Reading a minibinder interface through its substitutions

The target is a phosphoadenosine phosphosulphate reductase domain-containing protein from Enterobacterales, possibly just one domain of it. Its site consists of an exposed strand flanked by helices and loops.

Target sequence: MTENVQKRIKIPLGIDVLSATKLRIKKVFDVFDRITLSFSGGKDSTVMFHLVADEARRRGRKFSVLFIDWEVQYHSTITHVAEMRELYTDCTEDFYWICLPLTTVNGVSAIQPEWIAWERNADWIRNPPDGAITDYEHFPFYQYGMTFESFIPAFNKWFSAGEPSAIMVGIRTDES

Starting binder, 65 residues: NSKSSFIIIIPIDGGDDDDKLGPLTMEEIFRLIMKLKNAKDPKEIERIVKRLQTSPYVQVERFKN

Backbone model:
């Protein structure tokens, strides 16, 4: 007995995905005055950056960008992020390039210590680029070595400044 | 003026996202936010906020004047 009939029904979604993304971006600009794009420097994130910038330019609007620099990114990724920042200075309000000590949890062992980027008084793999945020007092909510999971909600609240705000993200947050 | 603010995490990288947004679709979230921007009745505001808080993509924050 063949039970594969239901598996043969496949809907080709690739041709409409770009259009659905563009429509959602338009709704974001229709609804919100304060808008941030979470940018990873990866390929999917770059496509979204271009799409958001195109819509902002069409409207004469600006948006802000959040890029968490974990220190360990390849030089080519950092070069690319800097190029994207320069390309879109006309439609970005603030480009938050974060080179602050942030802690991430090691999910392998409960005993293993957490890993921390940009550790104070450590030999870093790379120097922060020009224009990166390295000052521990830049954000009033920042505490040395706070977790990524604490940083993001606090940044979102700070960025919103008491107004409704949109944080655009990709569903997949893994960047390579 | 003390108001609640809303931070909406919007997945924009395509695909069918509706079954992963919890009880509200993105379209319903946008509609509720637009209602909030025009709402004046505190009871209506509270109802809409409670509805929005059911979504994992909505961060509700309170701010003081």
């Amino acid at each position: 007995m063949t039970e594969n009939v239901q598996k043969r029904i496949k809907i080709p979604l690739g041709i409409d995905v770009l259009s659905a993304t563009k429509l959602r971006i338009k709704k974001v600009f229709d609804v919100f005055d304060r808008i941030t794009l979470s940018f990873s420097g990866g390929k999917d994130s770059t496509v979204m950056f271009h799409l958001v910038a195109d819509e902002a330019r069409r409207r004469g609007r600006k948006f802000s960008v959040l890029f968490i620099d974990w220190e360990v990114q390849y030089h080519s990724t950092i070069t690319h992020v800097a190029e994207m920042r320069e390309l879109y200075t006309d439609c970005t309000e603030d480009f938050y390039w974060i080179c602050l000590p942030l802690t991430t949890v090691n999910g392998v062992s409960a005993i293993q210590p957490e890993w921390i980027a940009w550790e104070r008084n450590a030999d870093w793999i790379r120097n922060p680029p020009d224009g990166a945020i390295t000052d521990y007092e830049h954000f009033p909510f920042y505490q040395y070595g706070m977790t990524f999971e604490s940083f993001i909600p606090a940044f979102n609240k700070w960025f919103s400044a008491g107004e409704p705000s949109a944080i655009m993200v990709g569903i997949r947050t893994d960047e390579s | 003026n003390s108001k609640s603010s809303f931070i909406i995490i919007i997945p924009i990288d395509g695909g069918d996202d509706d079954d992963k947004l919890g009880p509200l679709t993105m379209e319903e979230i946008f509609r509720l936010i637009m209602k909030l921007k025009n709402a004046k009745d505190p009871k209506e505001i509270e109802r809409i906020v409670k509805r929005l808080q059911t979504s994992p993509y909505v961060q509700v924050e309170r701010f003081k004047n």

The binder's first strand pairs with target S165 to V169, while its first helix lies against target R24 to F32. All structures and changes in binding described here come from computation, not experiment. Each round alters the parent sequence, meaning the best design so far.

Q: Binder I12, in the loop after the first strand, touches target R24, M48 and M168, and its backbone bonds to T21 and V169. What does I12Q do?

A: It is expected to hurt. No reliable binding position emerges, probably because a polar amide suits the greasy methionines poorly.

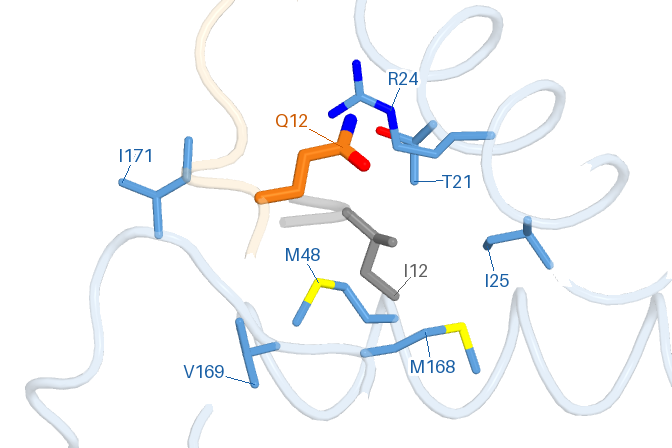
I12Q is overlaid on the parent's pose near target R24, M48 and M168, with the old side chain gray, the new one orange and target residues blue. Here and below, any dashes link polar atoms that lie close in one sampled model; some don't hold up in repeat predictions, and the text doesn't count them.

Q: Binder I9, on the first strand, rests against target V169. How does I9F fare?

A: It is expected to help greatly, and it joins the parent sequence. F9 reaches target I171 as well as V169, and the binder shifts so that its I8 pairs with target I167 and V169 instead of S165 and I167. The broader ring may favor this alignment by covering more hydrophobic surface.

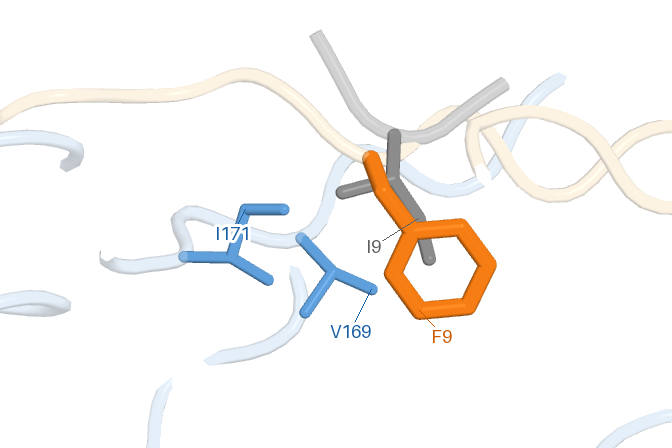
I9F appears beside target V169 and I171, with the old binder overlaid on the new pose.

Q: On that strand, binder I7 touches target I167, and binder I10 sits among target T21, R24, M48 and M168. What about I7A/I10M?

A: The pair is expected to hurt badly. The binder moves, with A7 grazing target N156 and M10 meeting target F32. Losing branched, strand-favoring side chains may matter, though neither substitution is tested alone.

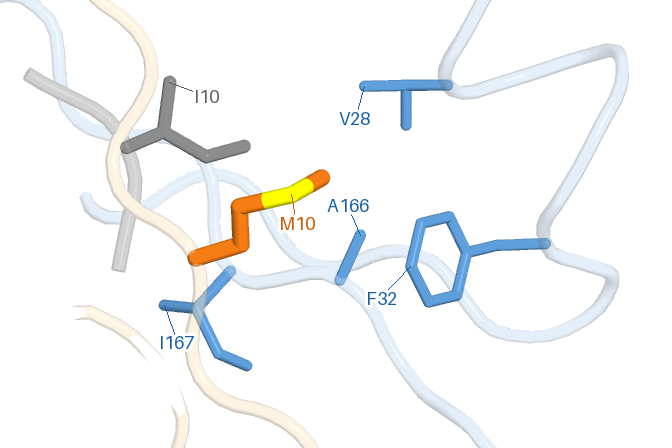
I10M appears near target V28 and F32, with the old binder overlaid on the new pose.

Q: Binder F30, on the first helix, lies against target K27 and V28. What follows from F30S?

A: This is expected to hurt a great deal. S30 only brushes target V31, and serine is presumably too small and polar to replace the ring.

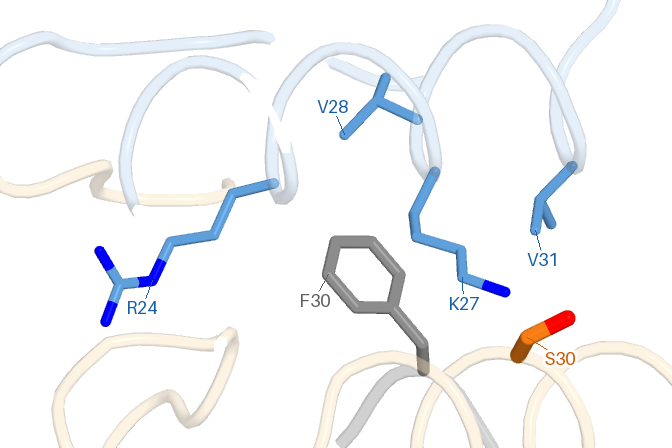
F30S is shown with target K27, V28 and V31.

Q: Binder S5, early in the first strand, contacts target N156. Does S5E help or hurt?

A: It is expected to hurt severely. The binder cannot be placed with confidence, so no contacts explain the loss; glutamate's size or charge may fit poorly here.

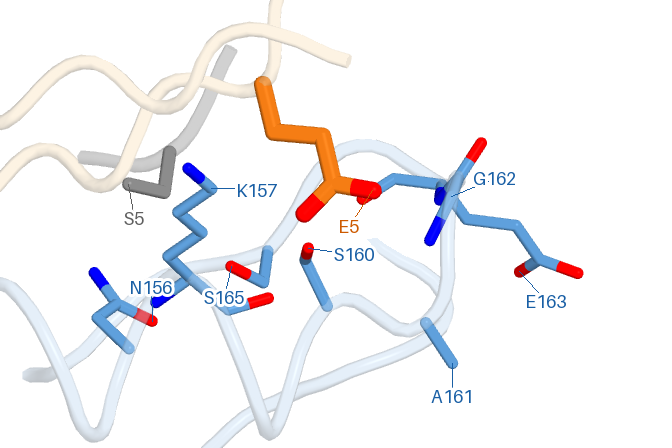
S5E is overlaid on the parent's pose near target N156, S160 and E163.

Q: In the binder's loop, D13 touches target R172 and hydrogen-bonds to T173, while G14 skims target V17. What does D13P/G14E do?

A: Together they are expected to hurt greatly. The pose shifts, P13 only grazes target V17 and T21, and E14 finds no lasting partner. Lost hydrogen bonds or a stiffer loop could be responsible.

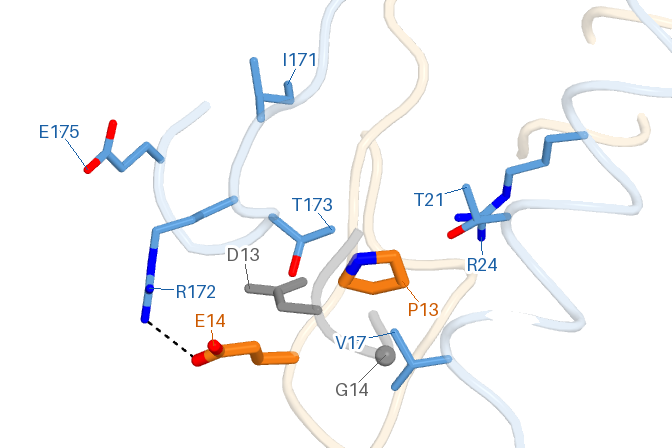
D13P/G14E is shown with target V17, T21, R172 and T173.

Q: Binder I7 leans on target I167. What happens with I7W?

A: Tryptophan is expected to hurt badly. The binder adopts a different pose, with W7 against target T21, V47, M48 and G170. The bulky ring probably cannot be accommodated in the parent's arrangement.

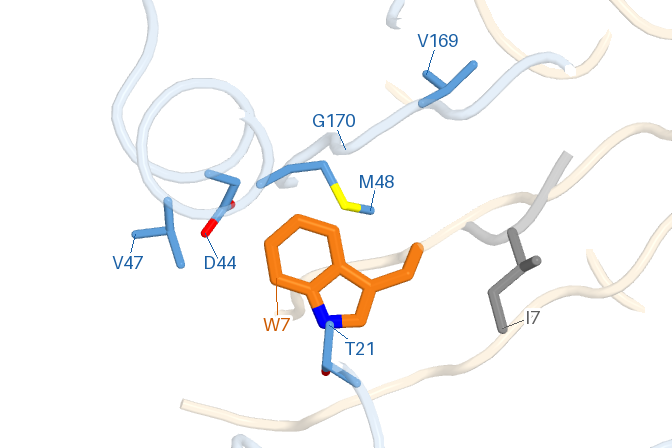
I7W appears near target T21, V47, M48 and G170, with the old binder overlaid on the new pose.

Q: Binder S5 meets target N156, and binder F30 covers target K27 and V28. How does S5Q/F30D fare?

A: It is expected to hurt heavily, and no dependable pose results. Replacing a hydrophobic ring with a charge is a plausible cause, but the longer side chain at position 5 may contribute.

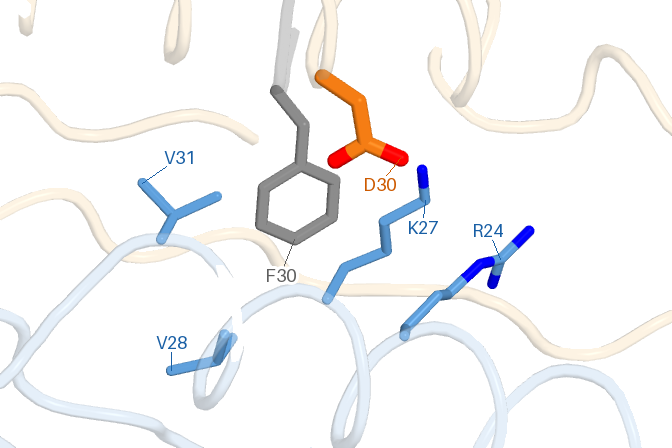
F30D is overlaid on the parent's pose near target K27 and V28.

Q: Binder I7 touches target I167, while binder I12 now contacts target D44 and M48 and pairs with I171. What about I7F/I12V?

A: These are expected to hurt greatly. The binder settles differently, with V12 at target S165 and I167, and F7 at target T21, V47, M48 and G170. W7 finds the same patch, suggesting that a ring here draws the strand out of place.

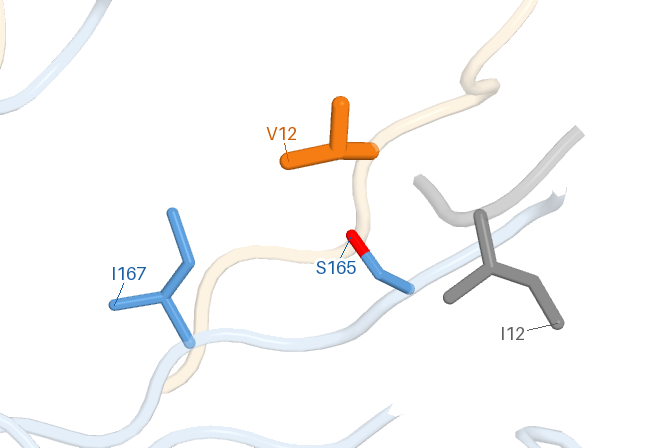
I12V appears beside target S165 and I167, with the old binder overlaid on the new pose.

Q: Binder I10 nestles among target T21, R24, M48 and M168, its backbone paired with V169 and I171. What does I10Y do?

A: The substitution is expected to hurt severely, leaving the binder's position uncertain. Tyrosine may be too large, and its tip too polar, for this space.

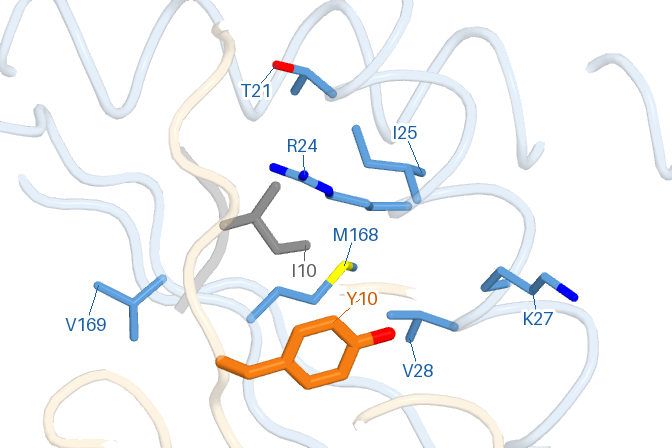
I10Y is overlaid on the parent's pose near target T21, R24 and M168.

Q: Binder K43, on the second helix, has no lasting target contact, and binder F63, near the chain's end, touches target K157 and S160. What comes of K43E/F63Y?

A: Predicted binding is about the same, so the parent sequence stays. E43 remains unengaged and Y63 retains target K157, which may explain the tolerance.

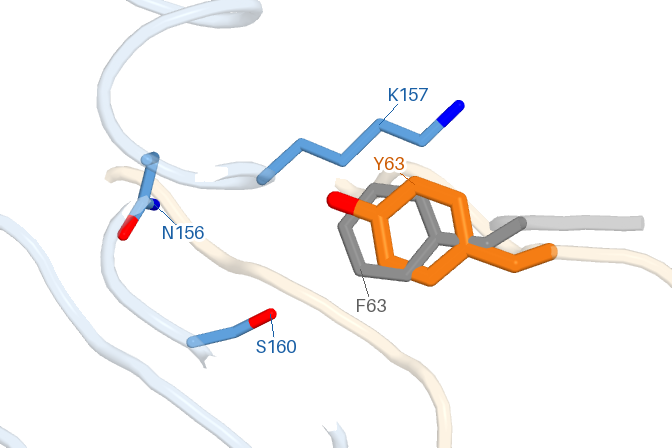
F63Y is shown with target N156, K157 and S160.

Q: Binder I8 touches target F32 and pairs with I167 and V169, while binder F30 rests on target K27 and V28. How does I8V/F30Y fare?

A: It is expected to hurt a great deal. Y30 meets target K27, V31 and F32. V8 keeps target F32 but pairs with S165 and I167, as in the starting design. That slip may undo the earlier gain, though either substitution could cause it.

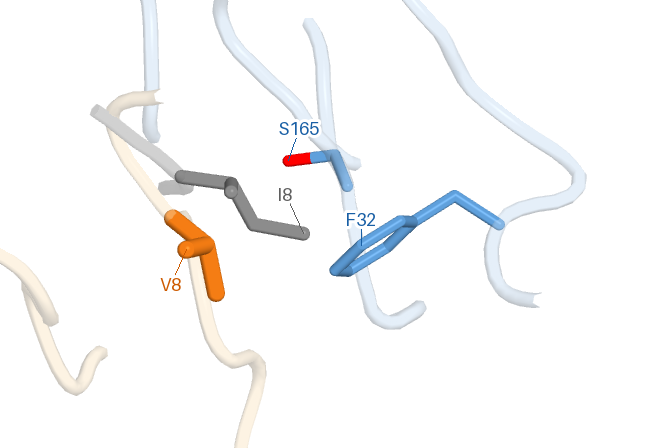
I8V appears near target F32 and S165, with the old binder overlaid on the new pose.

Q: Binder G14 lightly contacts target V17, and binder F63 lies on target K157 and S160. What does G14Q/F63H do?

A: The pair is expected to help, and both enter the parent sequence. Q14 touches and hydrogen-bonds to target T173, and its backbone bonds to target R24, which binder P11 now also engages. H63 keeps target K157. A better-anchored loop is the likely reason, although the two substitutions are not separated.

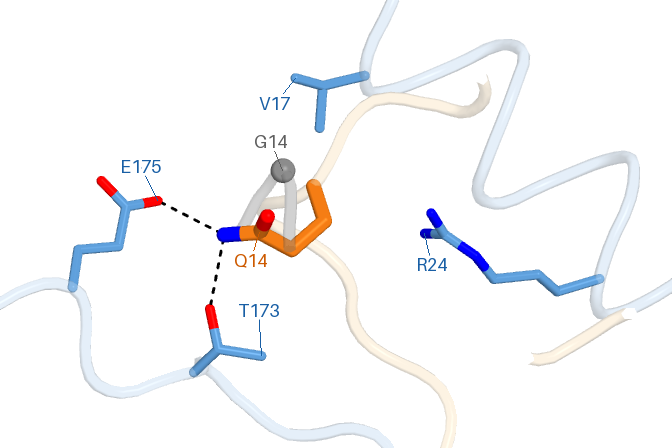
G14Q is shown with target V17, R24 and T173.

Q: Binder D13 contacts target R172 and T173, and binder Y57, in another loop, covers target I171 and T173. What about D13N/Y57F?

A: Little change is expected, and neither is kept. N13 preserves the hydrogen bonds to target T173 and F57 keeps tyrosine's partners, so the charge and hydroxyl seem dispensable.

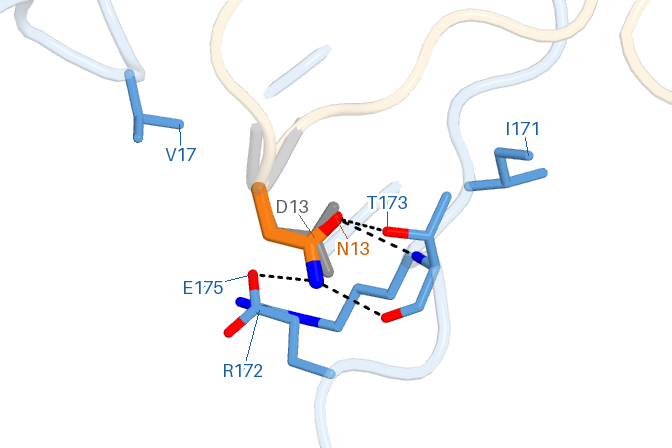
D13N is shown with target R172 and T173.

Q: With binder Y57 against target I171 and T173, what does Y57F do alone?

A: It is expected to be roughly neutral, and the parent sequence stands. F57 touches the same residues, suggesting that the ring supplies the contact.

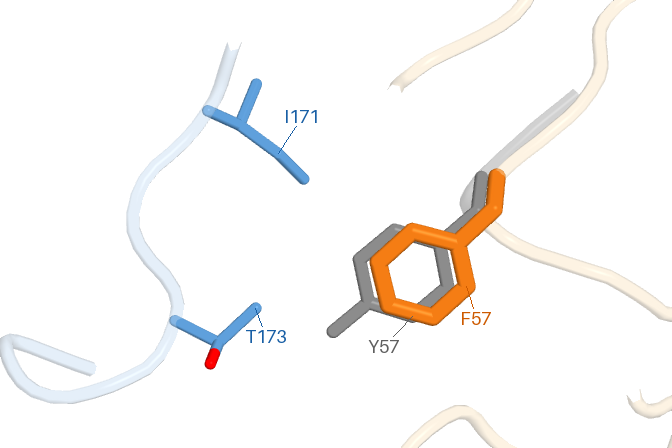
Y57F is shown with target I171 and T173.

Q: Binder F6, on the first strand, lies against target F32, with backbone bonds to N156, S165 and I167. What follows from F6M?

A: Methionine is expected to hurt badly. The pose shifts, and M6 keeps only the pairing with target S165. Contact between the two aromatic rings probably helps hold the strand in line.

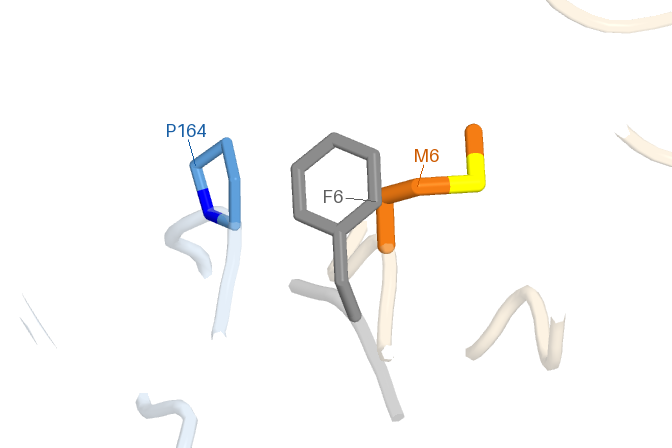
F6M appears near target P164, with the old binder overlaid on the new pose.

Q: Binder E61, on the second strand, just reaches target P153. How does E61F fare?

A: It is expected to make little difference and is not adopted. F61 sits against target P153, while binder S2 loses target P164. These peripheral contacts may count for little, or cancel out.

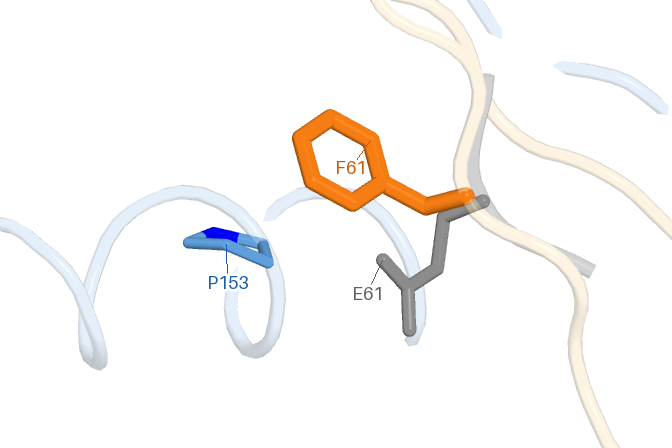
E61F is shown with target P153.

The best design carries I9F/G14Q/F63H. It is predicted to bind far better than the starting binder, with a confidently modelled interface.

Final sequence: NSKSSFIIFIPIDQGDDDDKLGPLTMEEIFRLIMKLKNAKDPKEIERIVKRLQTSPYVQVERHKN

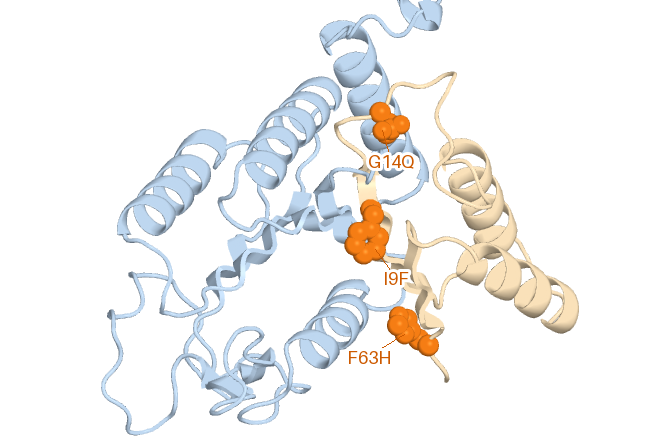
The final complex shows the target in pale blue and the binder in pale orange, with the I9F/G14Q/F63H side chains as orange spheres.

The predictions favor a binder strand paired along target S165 to I171 in one particular alignment. On the binder, that means phenylalanine at 6 against target F32, phenylalanine at 9 over target V169 and I171, a small serine at 5, and isoleucines at 7, 8, 10 and 12, though the evidence for 8 comes from a combined change. Binder F30 adds a hydrophobic ring against target K27 and V28, and polar side chains at 13 and 14 supply hydrogen bonds to target T173.

Binder positions 43, 57, 61 and 63 tolerate the substitutions tried. The predictions argue against rings at 7, tyrosine at 10, glutamine at 12, longer polar residues at 5, removing the ring at 6 or 30, and D13P/G14E in the loop. New contacts gained by pulling the strand out of its favored alignment are not expected to repay the loss.